# Reading an antibody interface with a 4Fe-4S dicluster protein

The target is a 4Fe-4S dicluster domain-containing protein from Thermoprotei: MSGEITNVISKDNGRFRVNIIIDRCKECGLCVYVCPRRVLRISNRINKLGYRTVEPAHIERCIGCRSCEYVCPDFAIFIEVVKK

The starting binder is an antibody Fv: VH: EVQLQESGPSLVKPSQTLSLTCSVTGDSVTSGVWSWIRKFPGNKLEYMGYILYGGRTGYHPSLKSRISITRDTSKNQYYLQLNSVTTEDTATYYCASEGYGVWGAGTTVTVSS VL: DIVLTQSPATLSVTPGDSVSLSCRASQSIFTLLHWYQQKSHESPRLLIKYASTLESGIPSRFSGSGSGTDFTLSINSVETEDFGMYFCQQAFGTLRTFGGGTKLEIK

Backbone model:
Amino acid sequence: MSGEITNVISKDNGRFRVNIIIDRCKECGLCVYVCPRRVLRISNRINKLGYRTVEPAHIERCIGCRSCEYVCPDFAIFIEVVKK
Amino acid sequence: EVQLQESGPSLVKPSQTLSLTCSVTGDSVTSGVWSWIRKFPGNKLEYMGYILYGGRTGYHPSLKSRISITRDTSKNQYYLQLNSVTTEDTATYYCASEGYGVWGAGTTVTVSS
Amino acid sequence: DIVLTQSPATLSVTPGDSVSLSCRASQSIFTLLHWYQQKSHESPRLLIKYASTLESGIPSRFSGSGSGTDFTLSINSVETEDFGMYFCQQAFGTLRTFGGGTKLEIK
Repeated sequence: MSGEITNVISKDNGRFRVNIIIDRCKECGLCVYVCPRRVLRISNRINKLGYRTVEPAHIERCIGCRSCEYVCPDFAIFIEVVKK
Repeated sequence: EVQLQESGPSLVKPSQTLSLTCSVTGDSVTSGVWSWIRKFPGNKLEYMGYILYGGRTGYHPSLKSRISITRDTSKNQYYLQLNSVTTEDTATYYCASEGYGVWGAGTTVTVSS
Repeated sequence: DIVLTQSPATLSVTPGDSVSLSCRASQSIFTLLHWYQQKSHESPRLLIKYASTLESGIPSRFSGSGSGTDFTLSINSVETEDFGMYFCQQAFGTLRTFGGGTKLEIK
């Protein structure tokens, strides 16, 4: 689907960036559950589909393990490595 | 270490169903994203679809009417079925783990009378 | 579909040369870009994941860079075993796509 408009919310801690593709998130909570450092929570932000989206509430705790990325059934969250 | 191995027929007649099996060792087929990818003559790669946690699937739009990806967790296998094949489906078929970046060896399938 | 355009289509070099292969995406894919090598009669081998992270077991002469829409795979001092096809793959779209490939061949 070329030309897809994407609303992405990001936070980083200088080493890792957590990215949320807002309109893909369906509030399932799997990423919150699997995060070993409790970085994520369900927010009050409502997306186009009517779901409360996940947010990186405690970004300072992120270790870049990508467990959240791998478990998401909607491909709504991904990790990036911050250069330097 | 994760390893994947494709198995199935090397020759399928037009209008028949192509059925392939991917056997997975080293991790559970319920963990992560498990995909089927094919390489056409001329080196073009096409991502056909995937199966992931909870059994949810996603398919290439051009294949959606004739593709099915399923799994058997007790055998740690997942499967490709492609209905109503034509000679244009002749390709090398790979199963792959997205999380590990590991592909099977590939199986060449020819669709011919 | 997110289109990945690889250039050049063919790159002819002598062993020992240093080279760069380009992959351009039709929209931002952030850093969700992987590079694969495929030699004749083999399955693709992951070289670089997430634009710049070298896969375990891959020689350090391989490196990747870029983000957004422009990505580069670099090979410092090409060795004879490096000749073959190189593909980029994006993992941002729910439908993953591949580039058309760059053939690295001996001059």

Numbering runs sequentially along each chain. Binder residues are labelled heavy or light, and all others belong to the target. Every structure and binding outcome here is a computed prediction, not a laboratory measurement.

The site includes a target loop carrying Pro73, Asp74 and Phe75, which the heavy chain approaches mainly through CDR-H2. Light CDR-L1 covers the strand residues Val8, Phe78 and Glu80, and CDR-L2 meets Arg66 and the helical Glu69 and Tyr70. CDR-L3 reaches both loop and strands, along with Arg24.

## The surfaces around Phe75 and Phe78

The first mutant combines heavy Y50V with light L32H and Y50L. Heavy Tyr50 rests on Phe75 and light Leu32 on Phe78, while light Tyr50 lies against Arg66 and Glu69 and hydrogen bonds to Glu69 and Tyr70. The predicted complex is far looser than with the starting design, which remains the current lead. No reliable binding geometry emerges. Removing two aromatic rings and making a hydrophobic contact polar may cost too much packing.

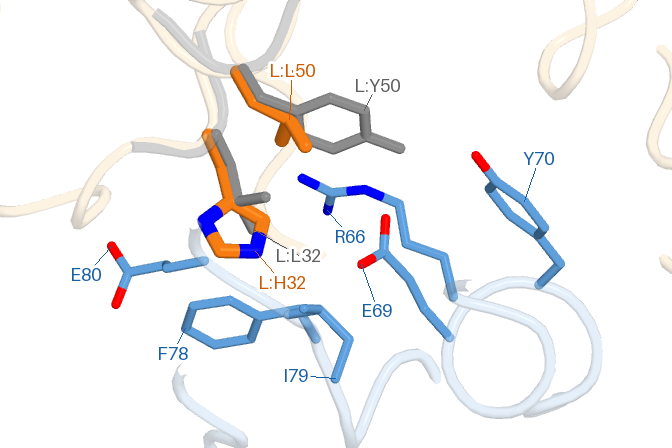
Light Y50L and L32H are overlaid on the lead's pose, with old side chains gray, new ones orange, and target residues, including Arg66, Glu69 and Phe78, blue. Dashes in these pictures mark polar contacts in a single prediction; some don't hold up in repeat predictions, and the text doesn't count them.

Heavy L52W and G99N come next, with light R96Y. Heavy Leu52 contacts Pro73 and Phe75, heavy Gly99 grazes Tyr70, and light Arg96 leans on Phe75. With these mutations, computed binding comes out far weaker than for the current lead. The mutant cannot be placed with confidence, so crowding by the bulky tryptophan is only a possibility.

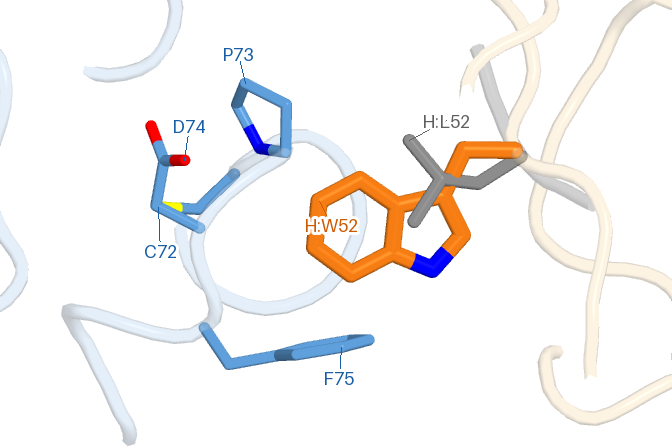
Heavy L52W is overlaid on the lead's pose beside target Pro73 and Phe75.

Another mutant joins heavy R56L to light Q27K and L32M. Heavy Arg56 contacts Pro73 and forms a salt bridge with Asp74, though it lies near the positive Lys26. Light Gln27 brushes Thr6, and light Leu32 meets Phe78. The set is expected to weaken binding greatly. Its pose is uncertain, leaving no contacts to explain the loss.

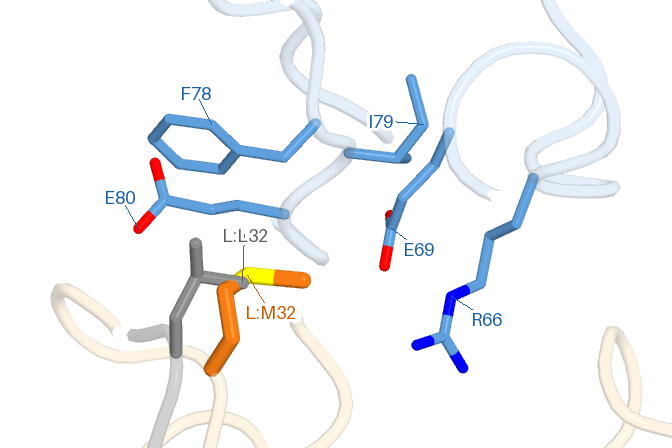
Light L32M is shown near target Phe78 and Glu80.

Light T31F, Y50W and F92M alter all three light-chain loops. Light Thr31 holds Glu80 through backbone and side-chain hydrogen bonds, and light Tyr50 engages Arg66, Glu69 and Tyr70. Light Phe92 covers Thr6, Ile21 and Phe78, its backbone bonding to Arg24. The modelled complex is much looser than with the current lead and has no dependable pose. Phenylalanine cannot replace threonine's hydroxyl, which may be part of the cost.

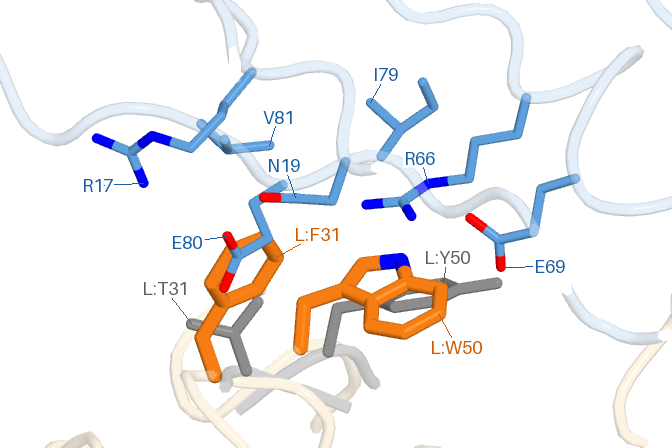
Light Y50W and T31F are overlaid on the lead's pose near target Arg66, Glu69 and Glu80.

Heavy Y53F and light T31I each remove a hydroxyl. Heavy Tyr53 touches Leu30, and light Thr31 bonds to Glu80. With this pair, predicted binding comes out far weaker than for the current lead. No convincing arrangement appears. Losing the polar partner of Glu80 is a plausible cause, although the heavy mutation may contribute.

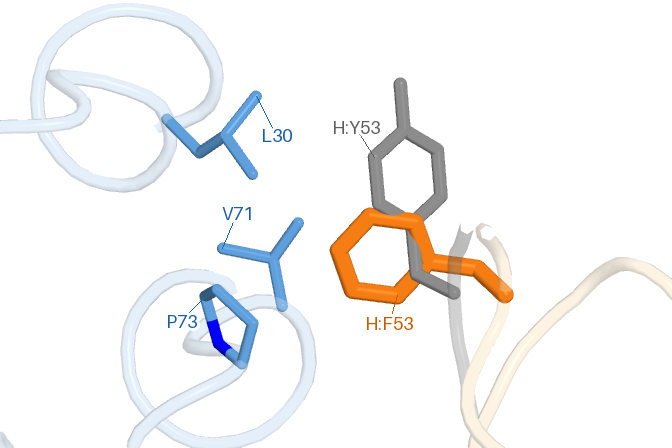
Heavy Y53F is overlaid on the lead's pose near target Leu30, Val71 and Pro73.

## The Pro73 loop and neighbouring Arg24

Heavy L52F enlarges the leucine lying on Pro73 and Phe75, while heavy E98R reverses the charge of a CDR-H3 residue with no stable target contact. The pair is expected to improve binding, and this mutant becomes the current lead. Heavy Phe52 sits against Cys72 and Pro73, and heavy Arg98 reaches Phe75. Aromatic rings pair well with proline, and arginine can lie along a ring, so either mutation could supply the gain.

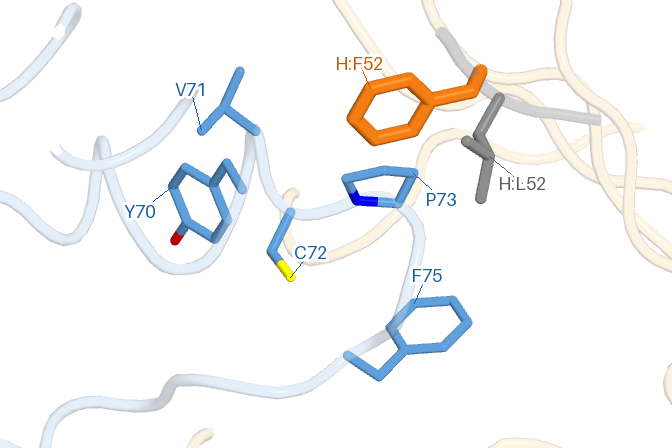
Heavy L52F is shown with target Cys72, Pro73 and Phe75.

On this background come heavy Y50F and R56Y and light F30W. Heavy Tyr50 contacts Phe75, heavy Arg56 engages Pro73 and Asp74, and light Phe30 spans Val8, Phe78 and Glu80. The complex is predicted to be far looser than with the current lead. Heavy Phe50 and light Trp30 keep the same partners, whereas heavy Tyr56 makes no lasting contact. The salt bridge disappears, but the cost could equally lie in a subtly poorer fit of the new rings.

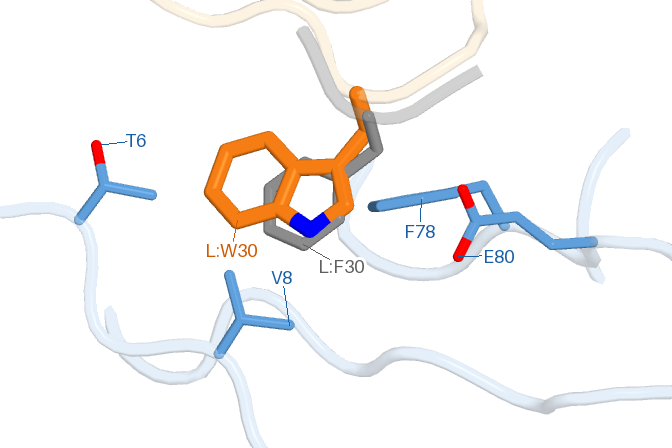
Light F30W is shown with target Val8, Phe78 and Glu80.

Light G93N and T94R change neighbours in CDR-L3, where the glycine skims Arg24 and the threonine contacts Arg24 and Phe75. With both, modelled binding comes out weaker than for the current lead. Light Asn93 gains a hydrogen bond to Arg24, and light Arg94 retains only Phe75. Elsewhere, heavy Arg98 loses Phe75 and light Phe92 loses Thr6, suggesting that disturbed packing outweighs the new bond.

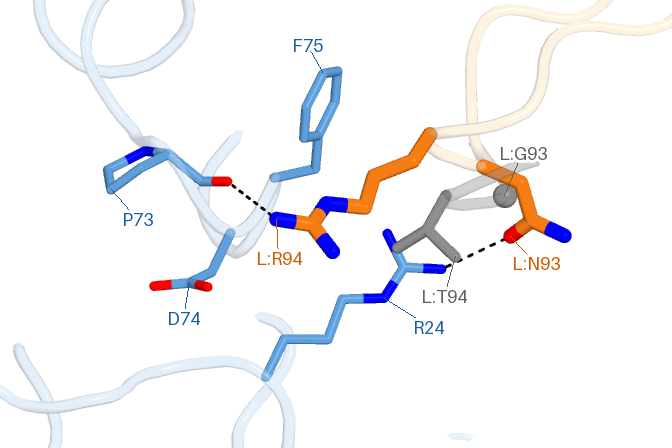
Light T94R and G93N are shown near target Arg24, Asp74 and Phe75.

The next mutant carries heavy R56Q and G99R with light A91S and T94R. Heavy Arg56 pairs with Asp74 beside Pro73 and Lys26, and light Thr94 meets Arg24 and Phe75. Neither heavy Gly99 nor light Ala91 has a steady partner. These mutations are expected to improve binding, and all four enter the current lead.

Heavy Arg99 now lies against Tyr70, which loses its hydrogen bond to light Tyr50. Heavy Gln56 only brushes Pro73, light Ser91 stays out of contact, and light Phe92 leaves Thr6. Light Arg94 touches Phe75 and, despite their shared charge, Arg24. New packing on Tyr70 and less repulsion from Lys26 may more than repay the lost salt bridge.

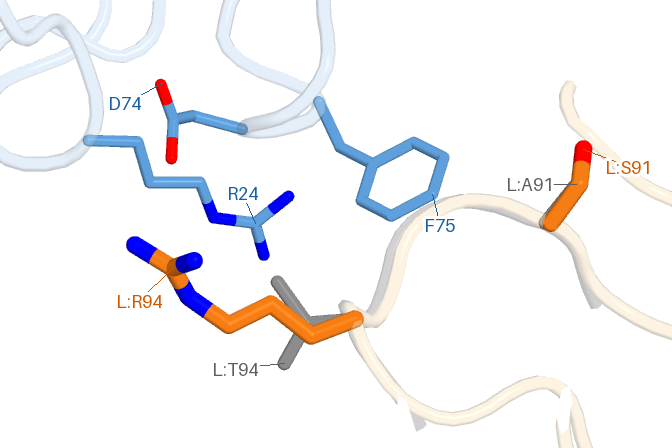
Light T94R and A91S are shown with target Arg24, Asp74 and Phe75.

## The strand face and the loop backbone

Heavy Y50T and light F30V and F92M replace three aromatic residues. Heavy Tyr50 meets Phe75, light Phe30 covers Ile5, Val8, Phe78 and Glu80, and light Phe92 contacts Ile21, Phe78 and Arg24. The computed complex is far looser than with the current lead. It lacks a credible pose, perhaps because smaller side chains leave these largely hydrophobic surfaces poorly covered.

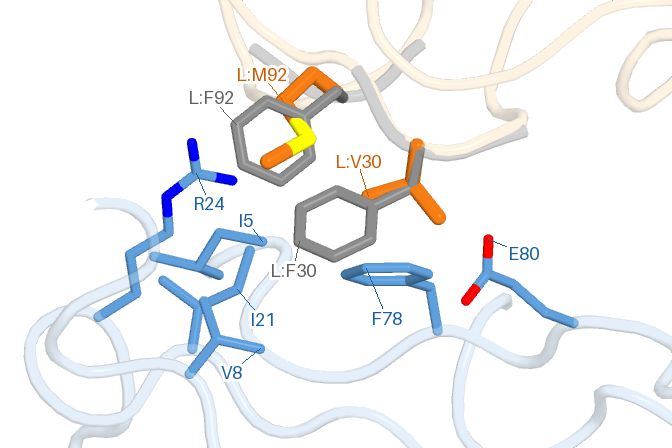
Light F30V and F92M are overlaid on the lead's pose near target Val8, Ile21 and Phe78.

Heavy Y50F is now combined with light L32F, G93N and R94L. Heavy Tyr50 touches Phe75, light Leu32 touches Phe78, light Gly93 grazes Arg24, and light Arg94 contacts Arg24 and Phe75. With this set, predicted binding comes out much weaker than for the current lead. The geometry is unresolved. Both mutants bearing heavy Y50F fare poorly, as do those altering light Leu32, but neither change is tested alone.

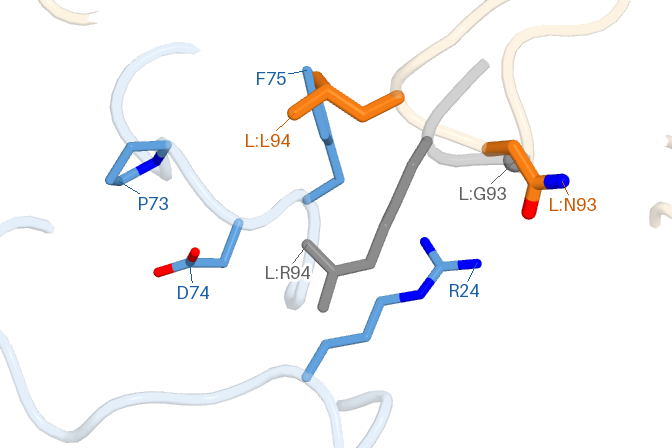
Light R94L and G93N are overlaid on the lead's pose near target Arg24 and Phe75.

Heavy F52Y adds a hydroxyl to the ring covering Cys72, Pro73 and Phe75, and light T31D replaces the hydrogen-bonding partner of Glu80. The pair is expected to weaken binding sharply. Heavy Tyr52 keeps Pro73 and bonds to the Val71 backbone, while heavy Tyr53 loses its own bond there. Light Asp31 gives up both bonds to Glu80 and sets a negative charge beside it, the likelier source of the loss.

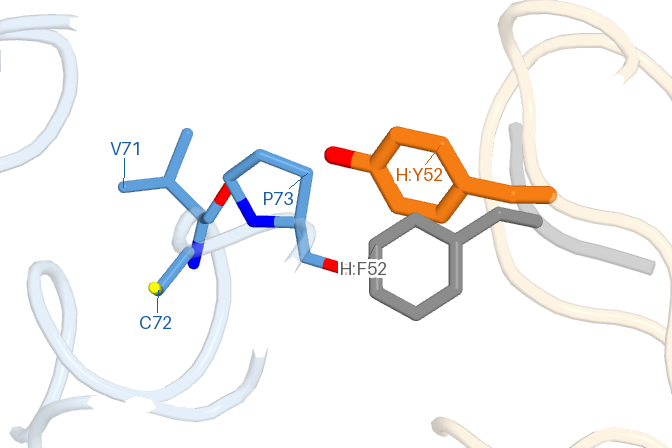
Heavy F52Y is shown near target Val71, Cys72 and Pro73, with the lead overlaid on the mutant's pose.

A related mutant combines heavy F52Y, Q56R and R98E with light R94I. In the lead, heavy Phe52 covers the loop, heavy Gln56 brushes Pro73, heavy Arg98 meets Phe75, and light Arg94 contacts Arg24 and Phe75. The predicted complex is about as tight as with the current lead, which is retained.

Heavy Tyr52 bonds to the backbones of Tyr70, Val71 and Cys72, and heavy Arg56 regains Asp74 and bonds to the Pro73 backbone. Light Ile94 keeps both partners. Heavy Glu98 leaves Phe75 as heavy Val33 reaches it, and heavy Tyr53 loses Val71. Gains and losses apparently cancel. Tyrosine is tolerated at heavy 52 here, which strengthens the suspicion against light T31D.

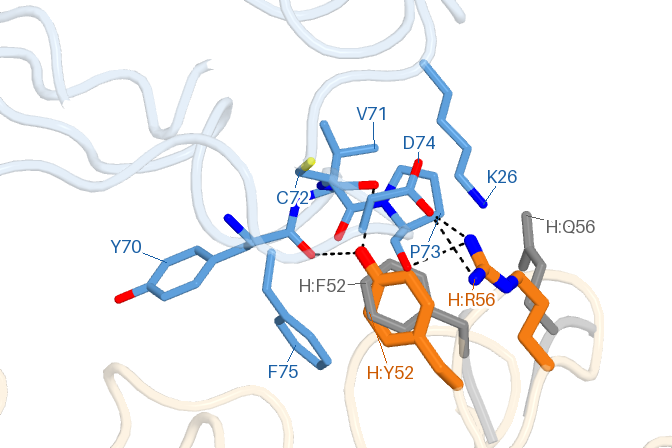
Heavy F52Y and Q56R are shown with target Lys26 and the stretch from Tyr70 to Phe75.

## The Tyr70 helix and the CDR-L3 contacts

Heavy F52T and R99Q accompany light L32P and R94L. Heavy Phe52 covers Cys72, Pro73 and Phe75, heavy Arg99 meets Tyr70, light Leu32 meets Phe78, and light Arg94 touches Arg24 and Phe75. With these mutations, computed binding comes out far weaker than for the current lead. No trustworthy pose results. The missing ring could uncover the target loop, and proline could distort CDR-L1.

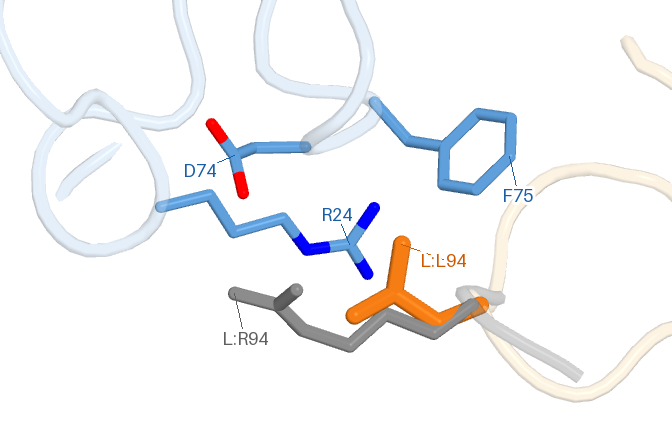
Light R94L is overlaid on the lead's pose near target Arg24, Asp74 and Phe75.

Light F30Q, Y50L and G93L replace the phenylalanine on the strand face, the tyrosine against Arg66 and Glu69, and the glycine skimming Arg24. They are expected to weaken binding greatly. The binder's placement is uncertain, but the loss of two rings and the hydroxyl that bonds to Glu69 is a reasonable explanation.

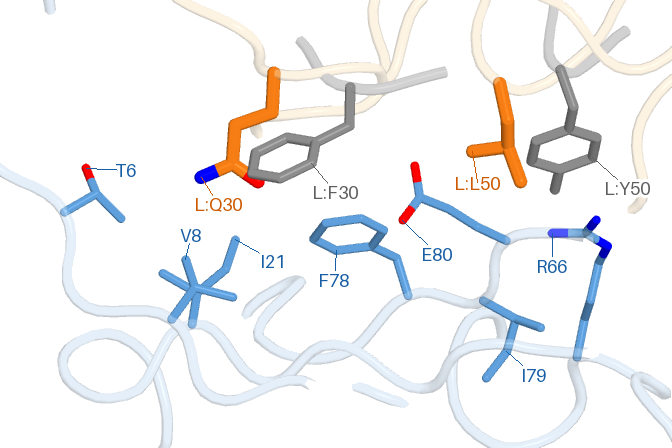
Light F30Q and Y50L are overlaid on the lead's pose near target Val8, Arg66 and Phe78.

Heavy Y53R comes with light G93N and R96P. Heavy Tyr53 rests on Val71 and bonds to its backbone, light Gly93 grazes Arg24, and light Arg96 contacts Phe75. The complex is predicted to be tighter than with the current lead, and all three mutations are kept. Heavy Arg53 stays on Val71 without the bond, light Asn93 scarcely reaches Arg24, and light Pro96 has no stable partner. The unchanged light Arg94 now forms a salt bridge with Asp74. Proline may reshape CDR-L3 to allow this, although no mutation's contribution is isolated.

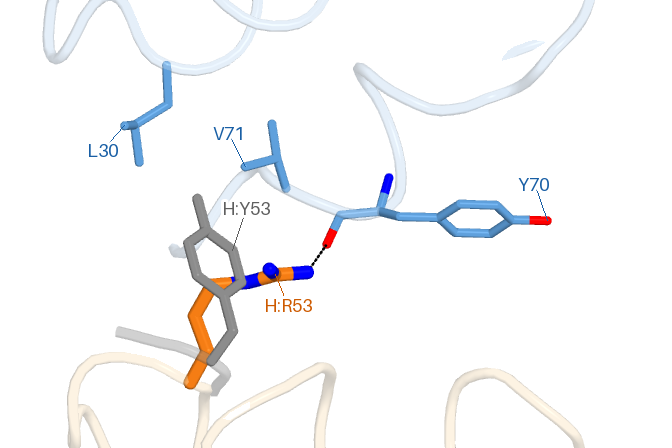
Heavy Y53R is shown with target Leu30, Tyr70 and Val71.

## The whole interface

This mutant is the best design overall, with predicted binding far stronger than at the start: VH: EVQLQESGPSLVKPSQTLSLTCSVTGDSVTSGVWSWIRKFPGNKLEYMGYIFRGGQTGYHPSLKSRISITRDTSKNQYYLQLNSVTTEDTATYYCASRRYGVWGAGTTVTVSS VL: DIVLTQSPATLSVTPGDSVSLSCRASQSIFTLLHWYQQKSHESPRLLIKYASTLESGIPSRFSGSGSGTDFTLSINSVETEDFGMYFCQQSFNRLPTFGGGTKLEIK

It carries heavy L52F, Y53R, R56Q, E98R and G99R, and light A91S, G93N, T94R and R96P.

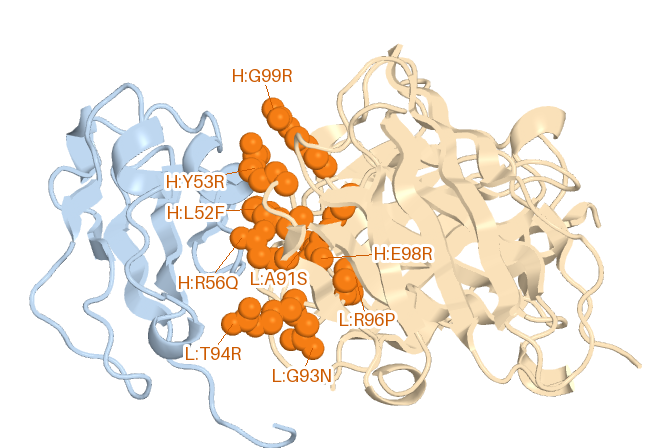
The final complex shows the target in pale blue and the binder in pale orange, with side chains that differ from the start as orange spheres.

Because every mutant carries several mutations, preferences at single positions remain inferences. On the light chain, the predictions favor keeping the hydrophobic Phe30, Leu32 and Phe92 around target Phe78. They also favor hydroxyl-bearing partners for the target's glutamates, with light Thr31 at Glu80 and light Tyr50 at Glu69.

Along the helix and loop, they favor heavy Tyr50 on Phe75, a single aromatic ring at heavy 52 over Pro73, and arginines at heavy 53, 98 and 99 against Val71, Phe75 and Tyr70, respectively. Asp74 can take its positive partner from light 94 instead of heavy 56, though the value of light Arg94 appears to depend on the surrounding mutations.

The predictions argue against an acidic or purely hydrophobic residue at light 31, against replacing light Leu32, and against trading the rings at heavy 50 and 52 or light 30, 50 and 92 for smaller side chains. They give little reason to add hydrogen bonds at the expense of existing packing.